# Designing a minibinder for THEM4

The target is the acyl-coenzyme A thioesterase THEM4 from Pleomorphomonas.

Target sequence: MKGARMYDTEGLSITGTPCPDDAPCAVKSYEETRKAHLGCMVCGEGGPDAPAFGLRFIPDPAGGVLATFRTARRYQGYAGILHGGVISTLLDAAMVHCLFARGVTAVTAEMTVRFLREVPVDCDVCVGATLIGERHGVFQAVASLSRGGTRFAVAKGKFCRSVR

Starting binder: GVFGLTEESFRGMSPAQLRFTISQIIILPFFFLWELGESEEIVDEMYRELAQDLSQEELFELAMRFSREMNRLRRKWERSQ

Predicted complex (target, then binder):
Amino acid sequence: MKGARMYDTEGLSITGTPCPDDAPCAVKSYEETRKAHLGCMVCGEGGPDAPAFGLRFIPDPAGGVLATFRTARRYQGYAGILHGGVISTLLDAAMVHCLFARGVTAVTAEMTVRFLREVPVDCDVCVGATLIGERHGVFQAVASLSRGGTRFAVAKGKFCRSVR
Amino acid sequence: GVFGLTEESFRGMSPAQLRFTISQIIILPFFFLWELGESEEIVDEMYRELAQDLSQEELFELAMRFSREMNRLRRKWERSQ
């Protein structure tokens, strides 16, 4: 789905801003990187045997990203509750895409997730991430999964630049 | 860094741009508080404040205040490193 609205803490008025003619270089570089990633389980198009989550992250010029995800029963762990592995996948993807927005290809070296509240299925949630810094080729990033004024889960991670 | 934005930067933003920017700002404080081993209650308050139906002026003031709080926490975390 192209052009989906994003970044609404209430899930009601998410607006996806199209890339303007004079978009910052980081935004354009991100779109090029994302297109090379079309097979991704999270941000790719998917297929009949492995449907993608359909996330489209909106990068900002400062290197952060946000996306909206519609939870559903096919992603549940316990009945009605979003699987913790799916939550972890969303948080990891957000942090990796935060690096993509800076033109950095990296692999996850470690991630710590805190699960604060159960996430119900059949709702819209917002996942976002931003870069903390870089030291010796290792990038630190942070991510949050929320809806409205409620935080469901948070993560911090370390990512190593891929030399490929 | 990523939040080298000035007061003048925020003045030039639409309400949608302010909400996007603030939503990026408020992700960071929980990391600094987590690393410092301090209470994260203020982060839940930030999320609740941003969830309100806010005018452009209110969003501008929120951006300024949250940016100051985030920078203060970042400096504290940096000293602890």

Every structure and binding outcome here is a computed prediction, not a measurement.

## Polar contacts and the second helix

Should Q to S at position 24 be considered a downgrade from the starting binder? Yes, a large predicted downgrade. In the binder's first helix, Q24 rests against target D60 and G64 and hydrogen-bonds to the backbone of V65. Serine is probably too short to reach that backbone, though the variant has no reliable pose to check.

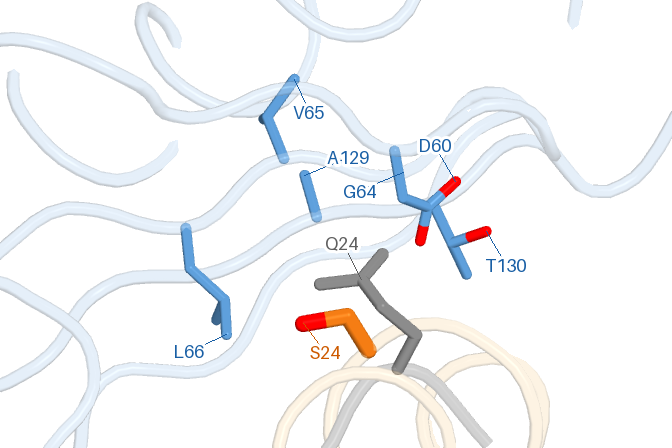
Q to S at position 24, overlaid on the earlier pose near target D60, G64 and V65, with the old side chain gray, the new one orange and target residues blue. These views use one predicted model apiece and draw its polar contacts as dashes; the text counts only contacts that most of the models share.

How does E to T at position 40 change affinity? It is predicted to lower it sharply. From a binder loop, E40 forms salt bridges with target R114 and R151. Short, uncharged threonine keeps no stable contact, suggesting that these arginines need an acidic partner.

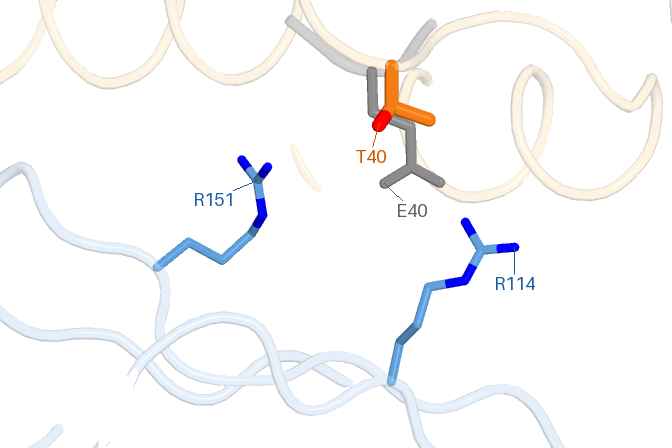
E to T at position 40, beside target R114 and R151.

Is binding diminished with E to A at position 40? Yes, the model finds it greatly diminished. Alanine also gives up the salt bridges, the binder shifts, and its Q24 loses the hydrogen bond to target V65. Both replacements point to the missing carboxylate as the likely cause.

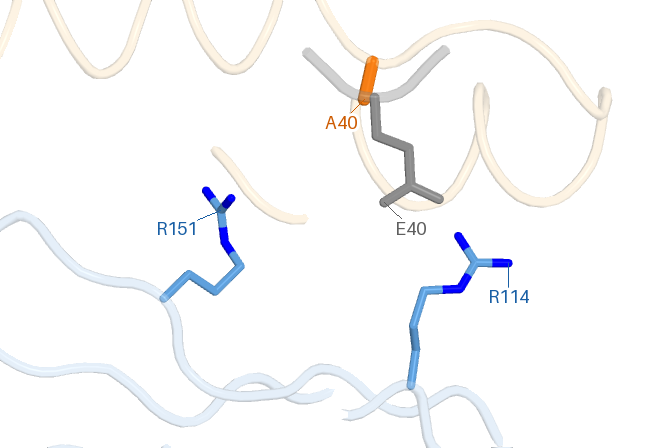
E to A at position 40, beside target R114 and R151.

Does A to V at position 51 make the design bind less well? Yes, less well, by prediction. Both side chains meet target G148 from the binder's second helix, but with valine the pose moves and binder Q24 loses its hydrogen bond. The branched side chain may be too bulky so close to the target's loop.

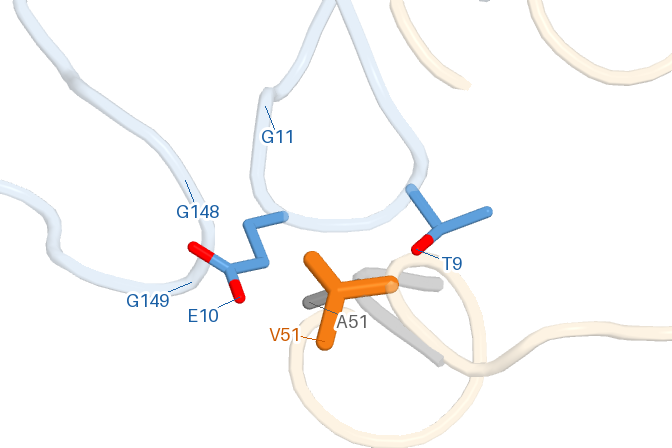
A to V at position 51, near target G148 and G149.

Is Y to F at position 47 a downgrade from the incumbent, still the starting design? Yes, a large one in the model. Y47, on the binder's second helix, hydrogen-bonds to target S144 and lies against S146, G149 and R151. Phenylalanine lacks the hydroxyl, a plausible cause, but no dependable pose emerges.

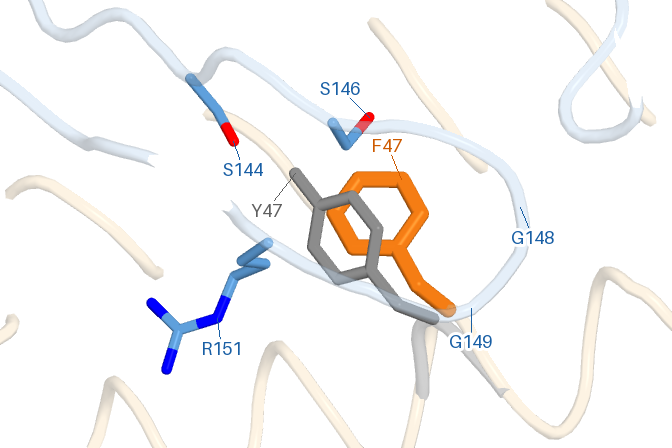
Y to F at position 47, overlaid on the earlier pose near target S144, S146 and R151.

## The first helix and its surroundings

What does E to D at position 41 do to affinity? It is predicted to raise it, and this variant becomes the incumbent. Neither acid, early in the binder's second helix, makes steady contact with the target. Elsewhere, binder V2 gains a backbone hydrogen bond with target A62, and binder F32 reaches target I132. Any benefit seems indirect, and the contacts do not show how it arises.

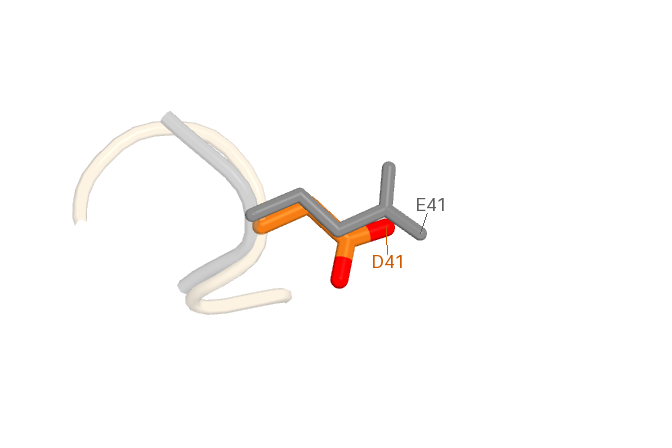
E to D at position 41, with no target residue close enough to draw.

Does L to A at position 28 diminish binding? No, predicted binding is enhanced, and the new incumbent carries both D41 and A28. In the binder's first helix, L28 leans on target T130 and I132, while alanine only grazes them and V142. Binder F31 gains contact with target Q140, although binder I27 loses target S144. Less bulk may let the helix settle better against the strands.

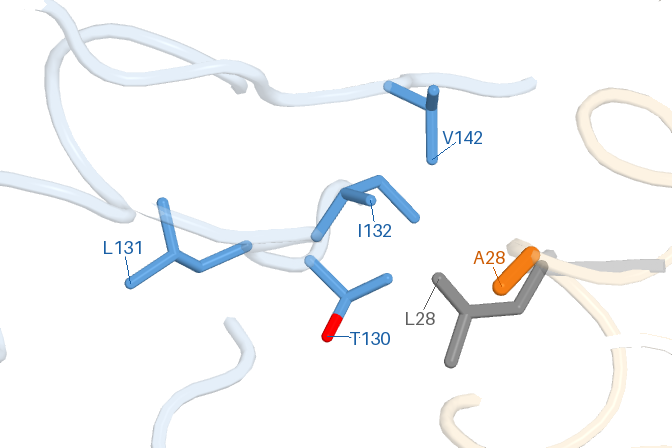
L to A at position 28, near target T130, I132 and V142.

With F to L at position 30, does the design bind less well than the incumbent? Yes, the prediction is far worse. F30, also in the first helix, covers target V142, V154 and A155. Leucine keeps V154 and touches R151 but leaves the others, while binder F3 and W77 lose target I132. This hydrophobic patch appears to need the ring's broad face.

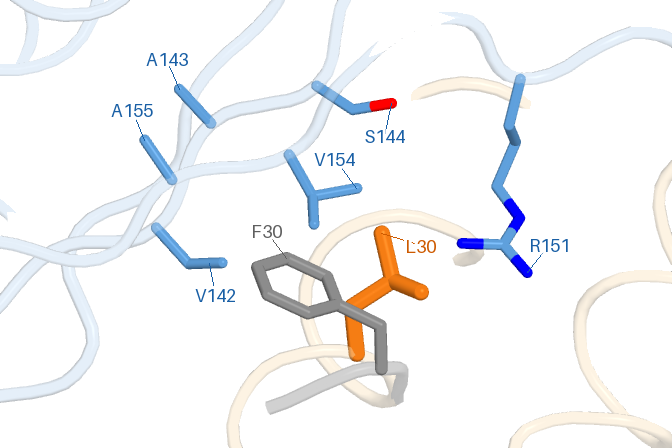
F to L at position 30, near target V142, R151, V154 and A155.

Should F to N at position 20 count as a downgrade? No, it is essentially a lateral move in the model, and the incumbent stays. The first helix's F20 touches target L12, I58, D60 and L66, while asparagine just brushes D60 and L66. New contacts, binder L5 with target A62 and binder Q24 with target L66, may compensate.

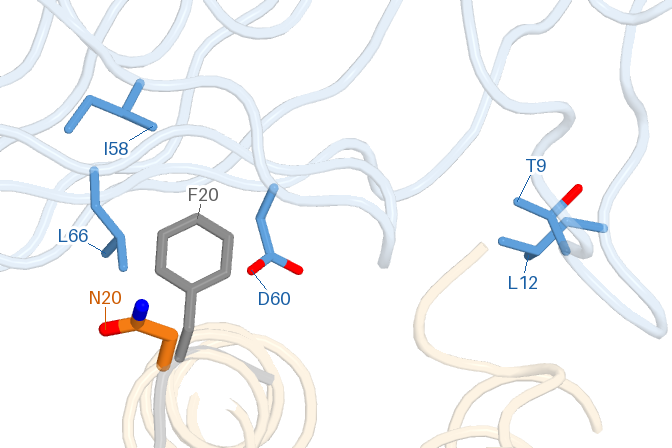
F to N at position 20, near target L12, I58, D60 and L66.

## Where the helices meet the strands and loops

How does Y to F at position 47 change affinity when made on the current incumbent? It lowers predicted affinity. The phenylalanine ring keeps target S146, G149 and R151 and adds M6, but the hydrogen bond to S144 is gone. With the packing preserved, this step points more directly to the hydroxyl's value.

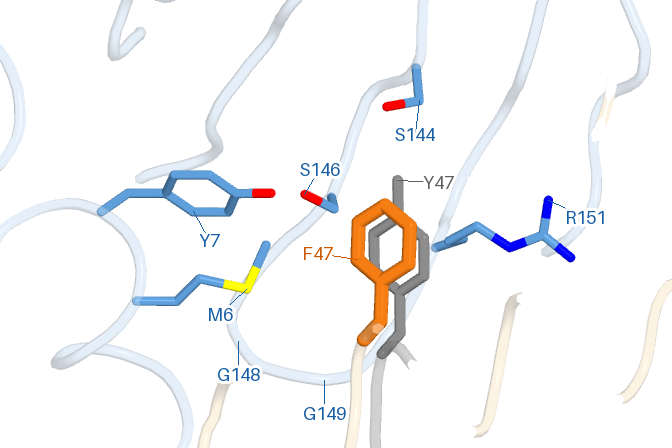
Y to F at position 47, near target M6, S144, S146, G149 and R151.

Is binding diminished by F to A at position 31? Yes, it is predicted to fall steeply. F31 extends from the binder's first helix across target I132, Q140, V142 and K156. Alanine holds none of them, the pose shifts, and binder Q24 loses its hydrogen bond. The ring probably anchors the helix on these strands.

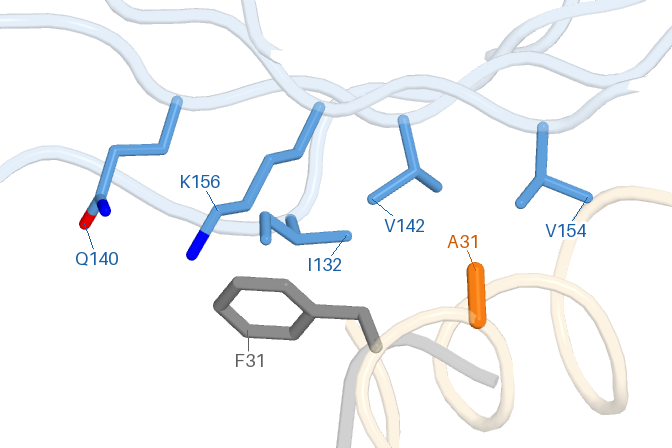
F to A at position 31, near target I132, Q140, V142 and K156.

Does the variant with S to L at position 23 bind less well? Yes, much less well in the model. S23, in the binder's first helix, touches target Y7, whereas leucine meets L66. Binder F3, F32 and W77 all lose target I132, so the larger hydrophobic side chain may disturb packing well beyond its own site.

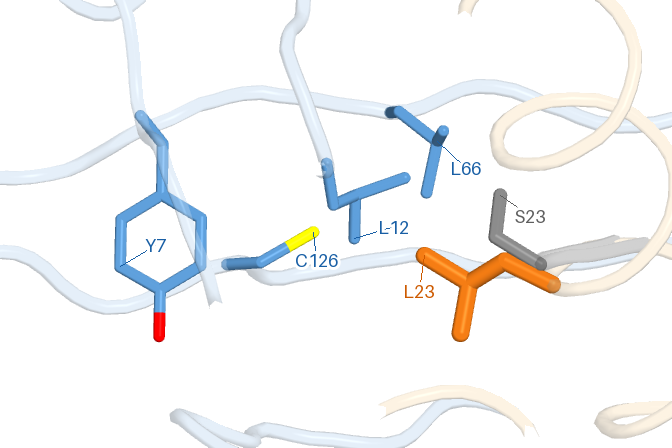
S to L at position 23, near target Y7, L12 and L66.

Is V to M at position 43 a downgrade? Yes, a large predicted one. On the binder's second helix, both residues sit against target R151. Binder F31 loses target Q140, while binder I27 and W34 gain target S144 and A155, respectively. These modest changes do not explain so large a drop.

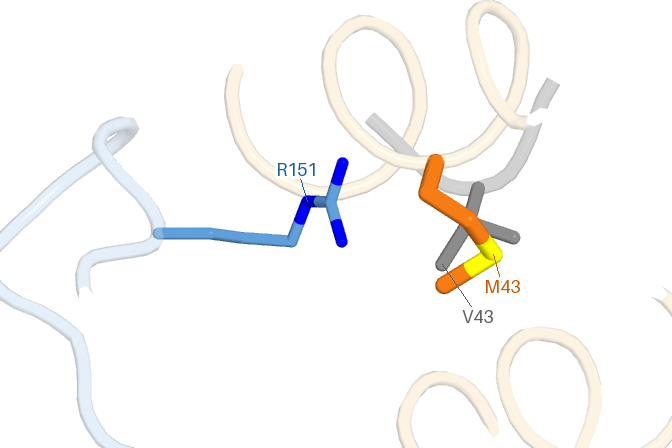
V to M at position 43, beside target R151.

How does S to N at position 23 affect affinity? The model leaves it about unchanged, so the incumbent keeps serine. Like leucine, asparagine trades target Y7 for L66, so that trade alone cannot explain leucine's result. Being smaller and polar, asparagine may fit more easily, and the binder's contacts with target I132 survive.

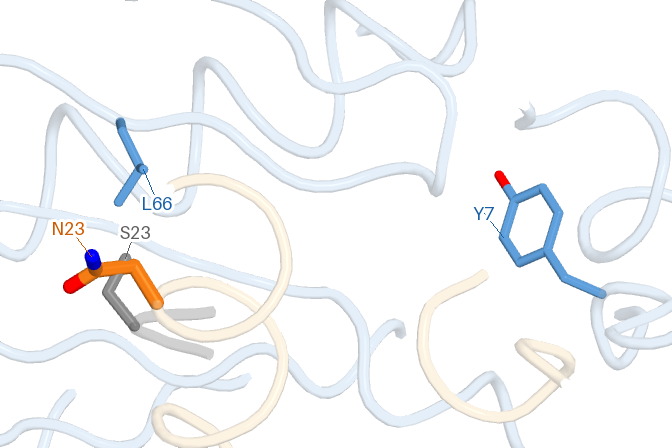
S to N at position 23, near target Y7 and L66.

Does L to S at position 50 diminish binding? No, predicted binding is about the same, and the mutation is not kept. L50, in the binder's second helix, has no steady target contact, and serine only skims target Y7. Binder R48 loses target G149 and binder L5 gains target A62. Leucine apparently offers the interface little here.

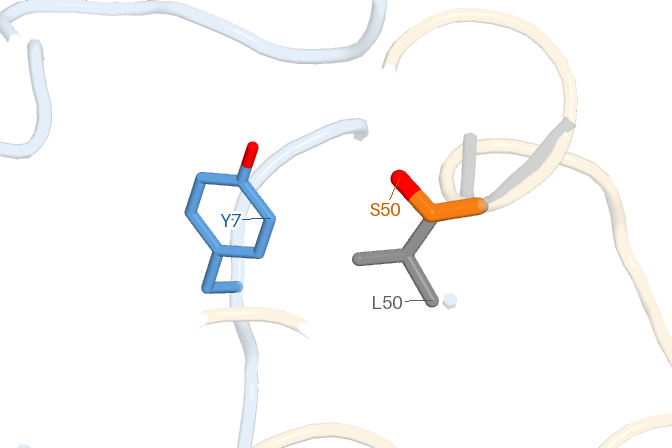
L to S at position 50, beside target Y7.

Does Y to V at position 47 leave the design binding less well than the incumbent? Yes, far less well, by prediction. Valine loses the hydrogen bond to target S144 and the contact with S146, scarcely reaches G149 and R151, and the binder shifts. It fares worse than phenylalanine on the same incumbent, suggesting that the ring matters as well as the hydroxyl.

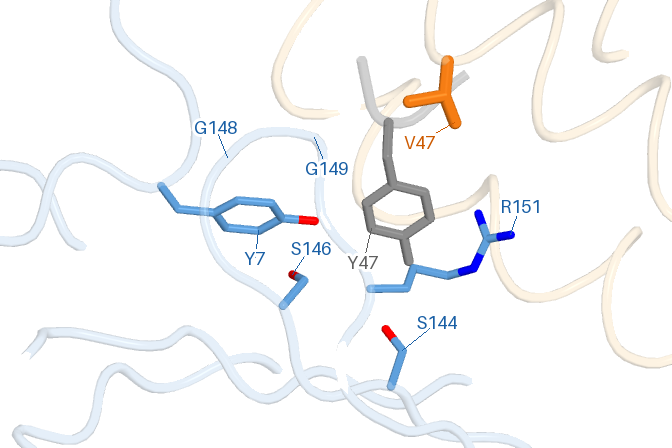
Y to V at position 47, near target S144, S146, G149 and R151.

## The binder's N-terminal loop

Should L to F at position 5 be considered a downgrade? No, the prediction is essentially level, and the incumbent stays. Binder L5 has no steady target contact, while phenylalanine reaches target A62. Touching a small loop residue seems to add little.

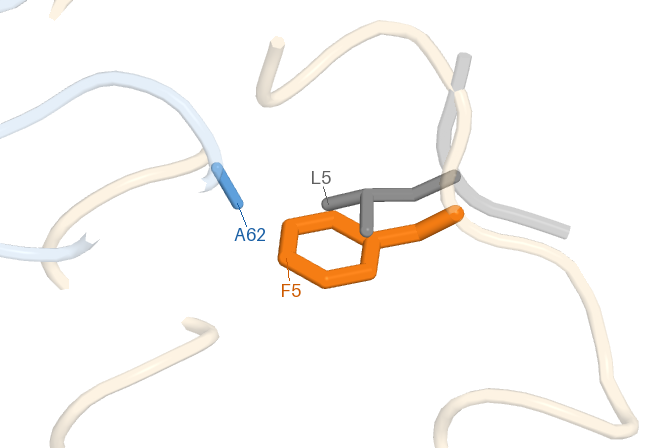
L to F at position 5, beside target A62.

## What this target wants

The best design carries E to D at position 41 and L to A at position 28. It is predicted to bind far better than the start, with a confidently modelled interface.

Final binder: GVFGLTEESFRGMSPAQLRFTISQIIIAPFFFLWELGESEDIVDEMYRELAQDLSQEELFELAMRFSREMNRLRRKWERSQ

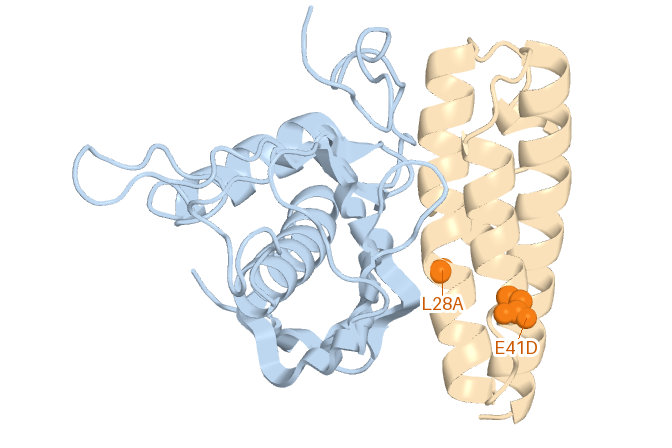
The final complex, with the target pale blue, the binder pale orange and the side chains that differ from the start as orange spheres.

The predictions favor aromatic rings at binder positions 30 and 31, over the target strands bearing I132, V142 and V154. They favor glutamine at 24 to reach the backbone of target V65, glutamate at 40 to pair with target R114 and R151, and tyrosine at 47, whose hydroxyl meets target S144. Binder I27 and W34 add packing, and binder E35 and D44 pair with target K156 and R151, respectively, though no step tests these positions.

Around those anchors, the predictions prefer compact side chains on the binder: alanine at 28 and 51, valine at 43, serine or asparagine at 23, and aspartate at 41, just outside the interface. Positions 5, 20 and 50 tolerate the replacements tried. The models argue against trimming the anchors, removing the charge at 40 or the hydroxyl at 47, and adding hydrophobic bulk at 23, 43 or 51.